The binder covered a patch of bacterial acetyl-coenzyme A synthetase where helix, strand and loop meet, mixing hydrophobic side chains with charged ones.

Target sequence: MGRVDDVINVSGHRLSTGEMEEIVAANPVVAECAVVGIADKLRGQRPVALVVLKDGRTISREELEVQLVKSIRETIGAIAYFKSAVIVNRLPKTRSGKILRKIIRNIADGVHFEMPSTIDDPMILEEIREVLHTHKIGAEFDMD

Starting binder, a 71-residue minibinder: HYSIEEKKEFMKRLYDFFNSKKNRKRFMKKTGLNKDEYDDRFFRAADSLEDGDYEEFLKFFKVVIELEKQQ

Backbone model:
Amino acid sequence: MGRVDDVINVSGHRLSTGEMEEIVAANPVVAECAVVGIADKLRGQRPVALVVLKDGRTISREELEVQLVKSIRETIGAIAYFKSAVIVNRLPKTRSGKILRKIIRNIADGVHFEMPSTIDDPMILEEIREVLHTHKIGAEFDMD
Amino acid sequence: HYSIEEKKEFMKRLYDFFNSKKNRKRFMKKTGLNKDEYDDRFFRAADSLEDGDYEEFLKFFKVVIELEKQQ
């Protein structure tokens, strides 16, 4: 069963990010991942994958995107409009190991949030912000 | 040149059309595209609308309009 925020709305069509995460995580180079629905000016929301690679594995972001887009289209369909993946060194987690997906979404959307007291290493959030900025993902790039 | 409101409306129409199995078959039959080509053309049309490449967007959307008139 999915998380509370497992459903996103893409141009009026409801999609499961949990299903997308399962498909992304099945890729042989993926150690762990998060798929979040970020704000999109025209679509309302769109999915973005953040991927941590297995130790010793290398792949370009572009090649990984091609593989993941293909997998999502074959399993869910092109209606998911899944086209964006970034490679990160690590994901923000609680000390119990739960991925802080809402924080990732808030960073991408430029929404204020309080630093969660349960976060293991707050420097992870700066790493996420830099990666998203480098690849022009987020509300500041969804202008006019 | 489309306003942001017009782009939102066209994007919704594009997605609604694309999500219909009936419309997929009709589009593919009319154009001769296979499944992968249809999906690629959808992605390209959506991206083109967003980027303001209306000539490219309309290559796909003209067919959508034609098929909607036949309903």

All structures and outcomes here were computed, and none was measured experimentally. The binder's first helix lay against target V10, S11, H13, L42, R43 and I79, and its third mainly against target R73, A78, Y81 and K83. Each candidate was made from, and compared with, the best design so far, called the parent sequence.

## Candidate 1: Y15F

Binder Y15 packed among target V10, S11, H13, R43, I79 and Y81 and hydrogen-bonded to R43. Here Y15F greatly raised predicted binding and was carried forward. Phenylalanine kept the packing without that bond, and hydrogen bonds from binder N19 and D36 also disappeared. This largely hydrophobic site probably suited a ring without a hydroxyl, which is costly to bury.

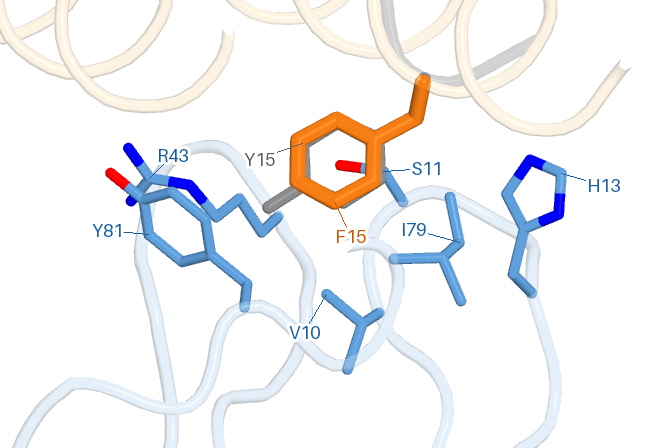
Y15F among target V10, R43, I79 and Y81, with the old side chain gray, the new one orange and target residues blue. Only one of the repeated predictions is pictured each time, with dashes for its possible hydrogen bonds; the text counts only contacts that most of the models share.

## Candidate 2: F43L+E50F

Binder F43 lay against target R73, A78, Y81 and F82, while E50 touched target L42 and formed a salt bridge with R43. The predicted outlook for F43L+E50F was strongly negative. No reliable complex emerged, and the effects of losing the ring and the charge could not be separated.

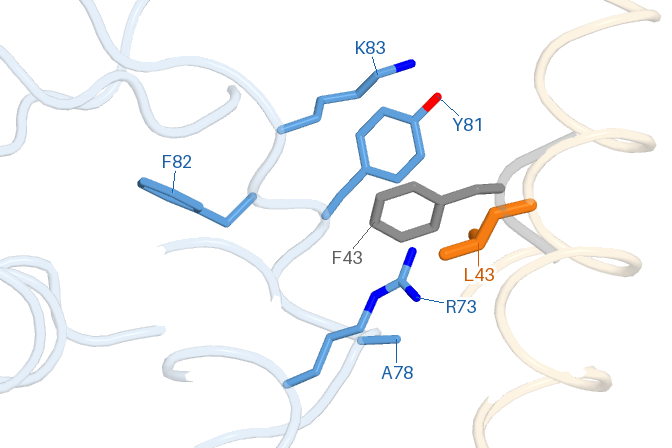
F43L, overlaid on the parent pose, beside target R73, A78 and Y81.

## Candidate 3: K8G+K12S

Binder K8 rested on target L42, and K12 grazed target S11. Against the parent sequence, K8G+K12S was predicted to give a poorer binder. Glycine kept little contact with L42 and serine still grazed S11, although binder N19 regained its hydrogen bond to target H13. Lost packing or a less stable helix may have been responsible.

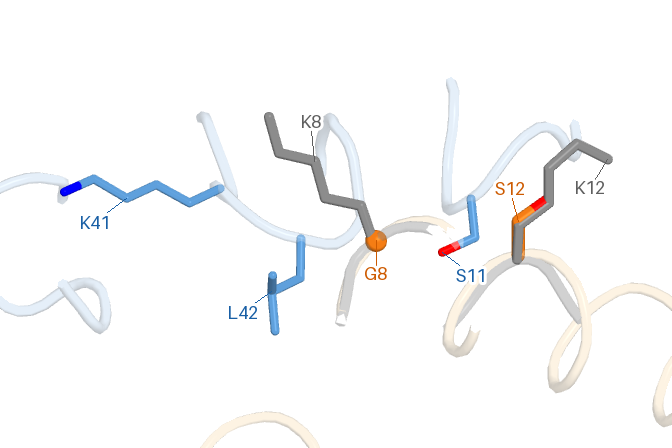
K8G+K12S near target S11, K41 and L42.

## Candidate 4: F15V

Binder F15 filled the site lined by target V10, I79 and Y81. F15V probably left the binder holding far less tightly, according to the prediction. No dependable pose was found, suggesting that valine, though hydrophobic, was too short to replace the ring.

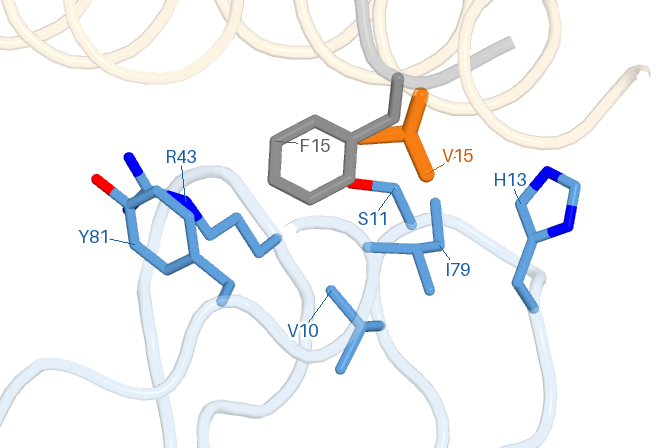
F15V among target V10, I79 and Y81.

## Candidate 5: F43K

Binder F43 contacted target R73, A78, Y81 and F82. The F43K variant looked like a much worse binder in the model. Its placement was uncertain; a positive charge near target R73 and K83 was plausibly unwelcome.

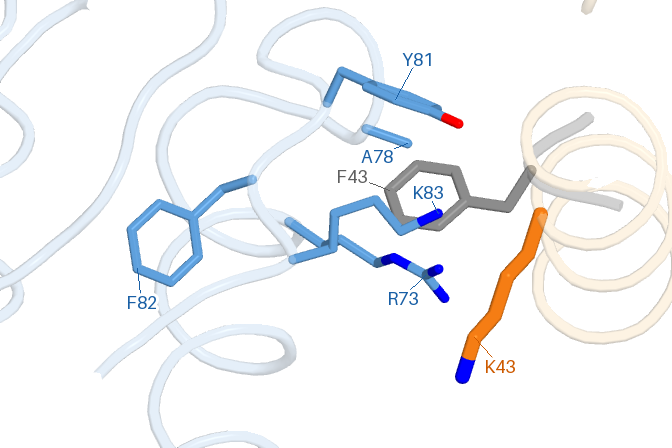
F43K, overlaid on the parent pose, near target R73, Y81 and K83.

## Candidate 6: F18A

Binder F18 packed against target A78 and I79. Here F18A raised predicted binding and joined the parent sequence. Alanine only brushed I79, so the contacts did not explain the gain, though removing bulk may have let the helices settle better.

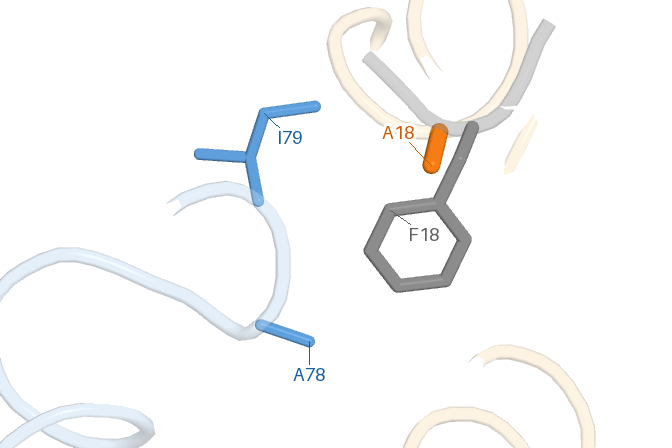
F18A beside target A78 and I79.

## Candidate 7: E50A+E68L

Binder E50 paired with target R43 but also lay near the like-charged target D142; binder E68 had no stable contact. The computed outlook for E50A+E68L was strongly negative, with no trustworthy pose. Losing the salt bridge was a plausible cause, but E50 was never mutated alone.

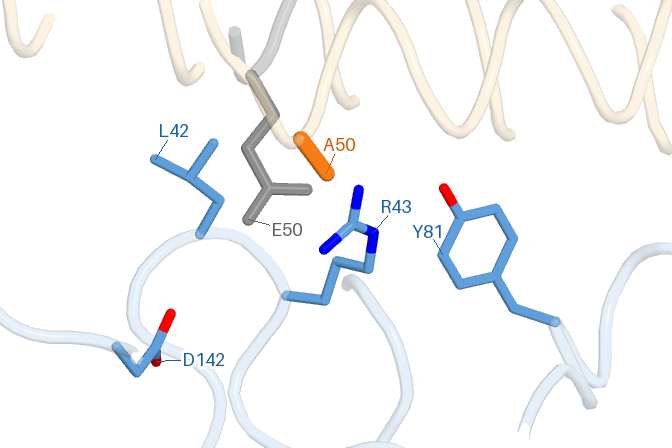
E50A, overlaid on the parent pose, near target L42, R43 and D142.

## Candidate 8: F43I+D47N

Binder F43 now reached target R73, A78 and Y81 through K83, while D47 hydrogen-bonded to target Y81 and paired with K83. F43I+D47N was predicted to give a far poorer binder than the parent sequence. Isoleucine touched only A78, and asparagine kept the hydrogen bond but not the salt bridge. Binder D40 also lost its bridge to target R73. Any of these losses could have contributed.

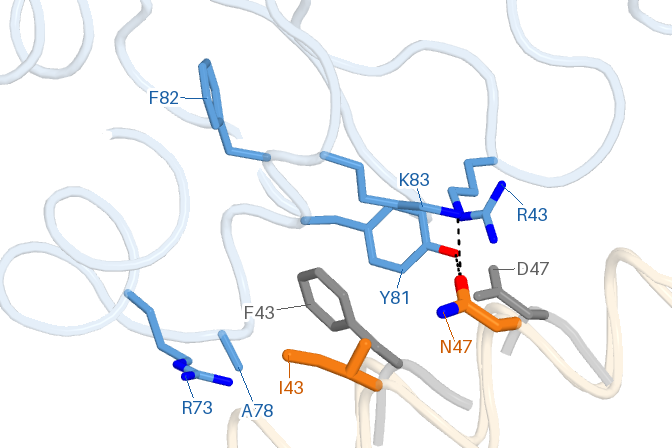
F43I+D47N near target R73, A78, Y81 and K83.

## Candidate 9: F15Y

Binder F15 packed against target V10, S11, R43, I79 and Y81. The reversion F15Y was expected to leave the binder holding less tightly. Tyrosine recovered the hydrogen bond to R43 but no longer packed against it, again suggesting that the hydroxyl cost more than it returned.

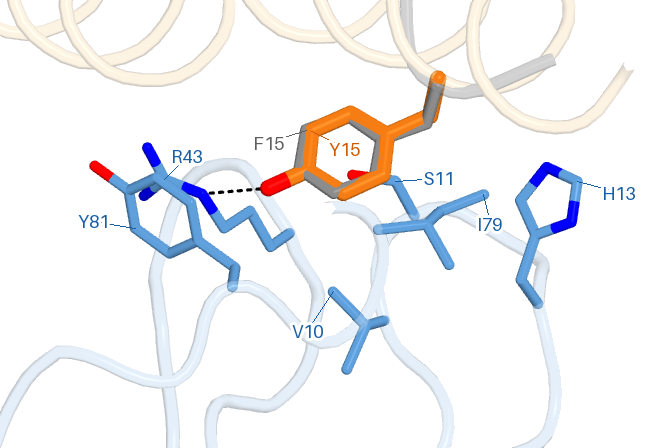
F15Y among target V10, R43, I79 and Y81.

## Candidate 10: I4V

Binder I4 touched target K41 and L42. In the model, I4V looked neither better nor worse, and the parent sequence stayed. Valine merely skimmed L42, implying that this peripheral contact contributed little.

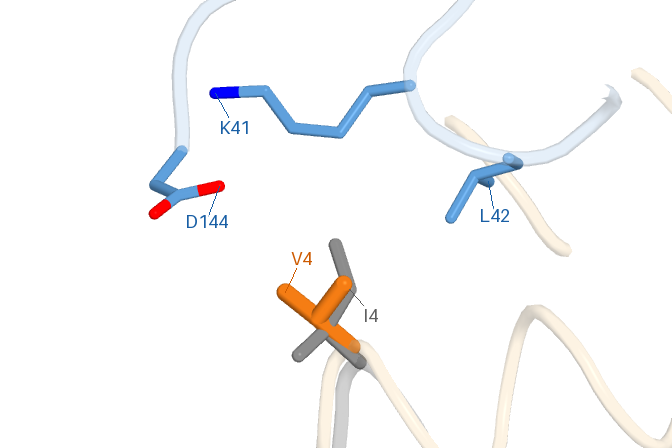
I4V beside target K41 and L42.

## Candidate 11: A46E

Binder A46 sat against target Y81. Here A46E sharply lowered predicted binding. No credible pose remained, perhaps because a long, charged side chain could not fit so close to the tyrosine ring.

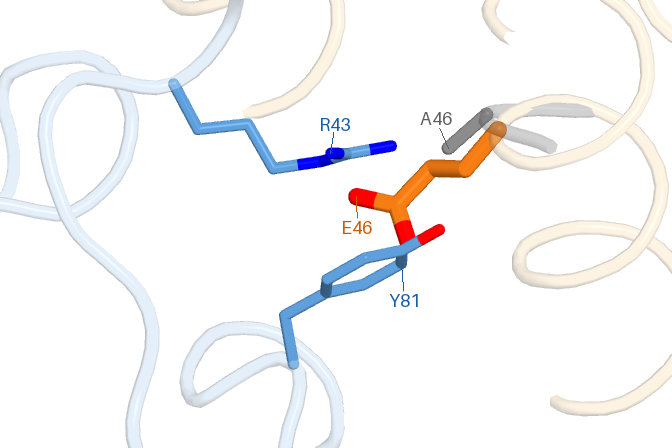
A46E, overlaid on the parent pose, near target R43 and Y81.

## Candidate 12: K8I+F43V

Binder K8 lay on target L42, and F43 on target R73, A78 and Y81 through K83. The predicted outlook for K8I+F43V was strongly negative. Isoleucine preserved the L42 contact, whereas valine only grazed A78 and Y81. Thinner packing there may have mattered, but neither mutation was isolated.

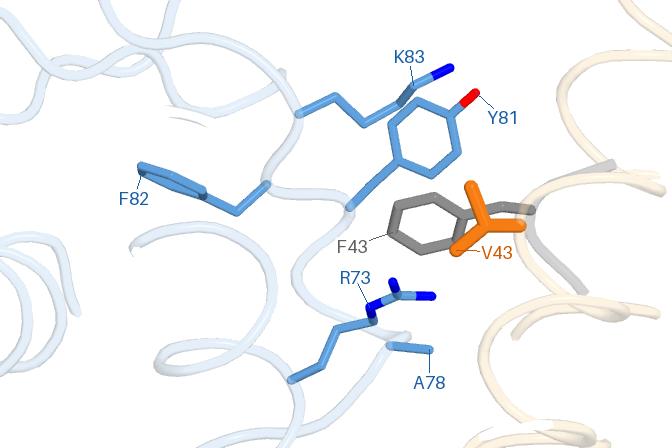
F43V near target A78, Y81 and K83.

## Candidate 13: I4M

Binder I4 rested on target K41 and L42. Against the parent sequence, I4M was predicted to leave binding about unchanged, and it was not kept. Methionine made the same contacts, consistent with a tolerant position.

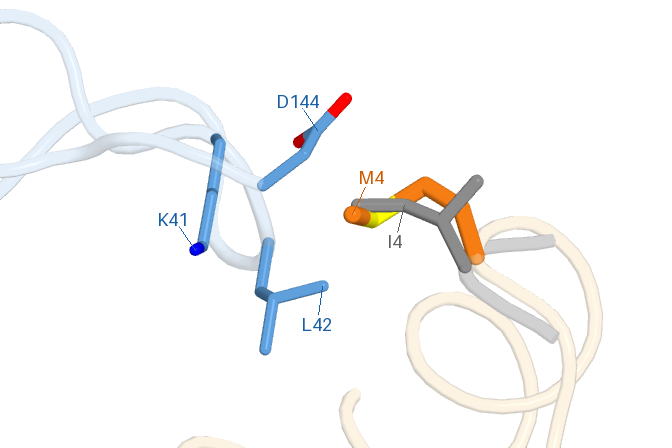
I4M beside target K41 and L42.

## Candidate 14: I4L+D47Y

Binder I4 contacted target K41 and L42, and D47 bonded to target Y81 and K83. I4L+D47Y probably left the binder holding far less tightly, by the prediction. Both new side chains made only glancing contact, and binder F43 lost target F82. Given the tolerance at position 4, losing the aspartate's polar bonds was the likelier cause.

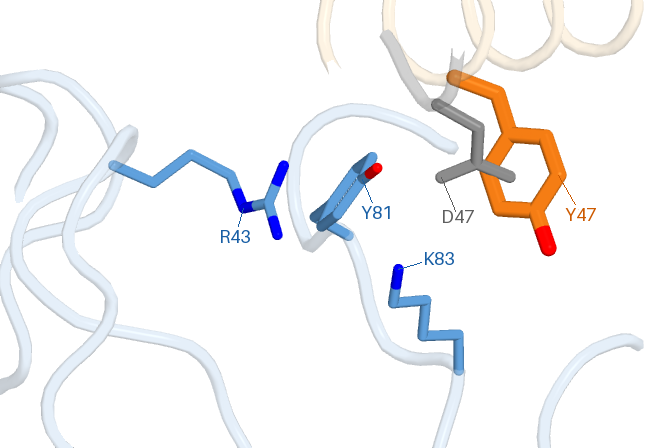
D47Y near target Y81 and K83.

## Candidate 15: M11W

Binder M11 packed against target L42 and R43. The M11W variant looked like a much worse binder in the model. Tryptophan added contacts with target S11 and Y81, including a hydrogen bond to S11, and backbone hydrogen bonds appeared elsewhere. However, binder F15 lost target V10 and R43, and binder K7 lost L42. The bulky ring apparently displaced more valuable packing.

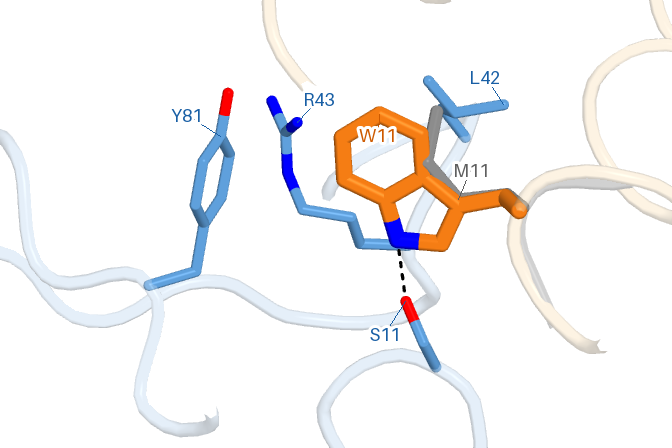
M11W among target S11, L42, R43 and Y81.

## Candidate 16: Y38F+F43V

Binder Y38 had no lasting target contact, while F43 spanned target R73, A78 and Y81 through K83. Here Y38F+F43V raised predicted binding, and both mutations were carried forward. F38 remained off the interface, and valine packed only against K83. Binder K35 gained a hydrogen bond to the backbone of target R73 and binder F42 reached target I79, while binder A46 left Y81. The third helix seemingly shifted. Since F43V had fared badly alongside K8I, its effect may have depended on the accompanying mutation.

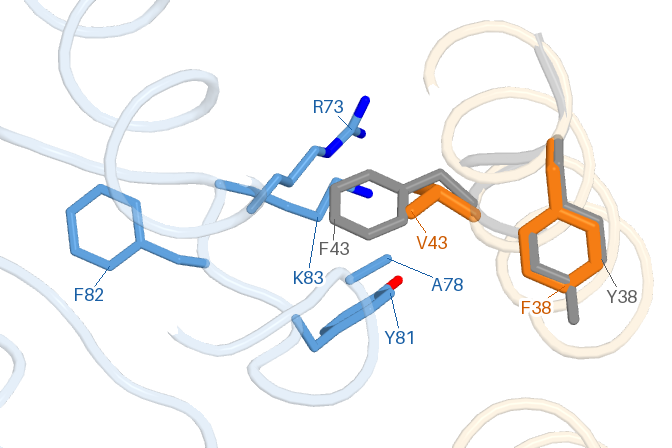
Y38F+F43V with target R73, A78, Y81 and K83.

## Candidate 17: L14I+E55K

Neither binder L14 nor E55 touched the target consistently. The computed outlook for L14I+E55K was neutral, and the parent sequence stayed. The replacements also remained off the interface, which probably explained their lack of effect.

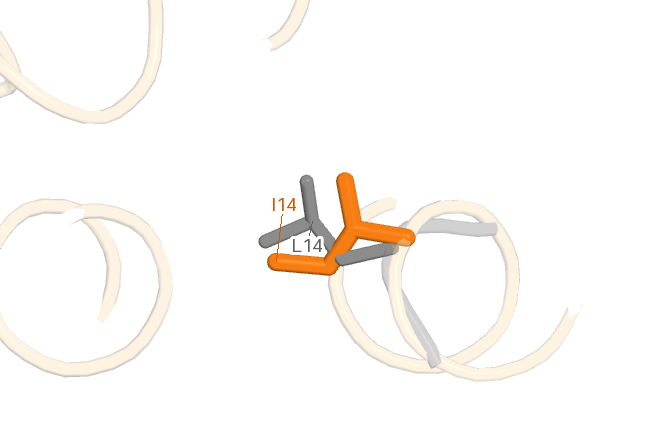
L14I, with no target residue close enough to be drawn.

## The resulting design

The best design was candidate 16, carrying Y15F+F18A+Y38F+F43V. It had a confidently modelled interface and was predicted to bind far better than the start.

Final sequence: HYSIEEKKEFMKRLFDFANSKKNRKRFMKKTGLNKDEFDDRFVRAADSLEDGDYEEFLKFFKVVIELEKQQ

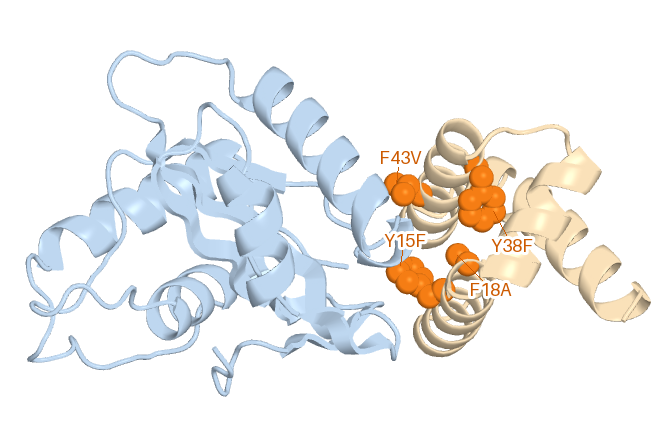
The final complex, with the target pale blue, the binder pale orange and the side chains that differ from the start as orange spheres.

The predictions favored a hydrophobic center bordered by acidic residues. At binder position 15, facing target V10, I79 and Y81, phenylalanine was preferred to tyrosine and valine fared very badly. Methionine suited position 11, against target L42 and R43, far better than tryptophan, and alanine was favored at 18 and 46. Binder D40, D47 and E50 paired with target R73, K83 and R43, respectively. Every candidate replacing D47 or E50 was predicted to be much worse, although each carried a second mutation.

Position 43 depended on context: phenylalanine served, and valine improved on it only together with Y38F. Position 4 accepted valine or methionine. The predictions argued against lysine at 43, glutamate at 46, shortening K8 and K12 together, and adding bulk that disturbed the packing of F15.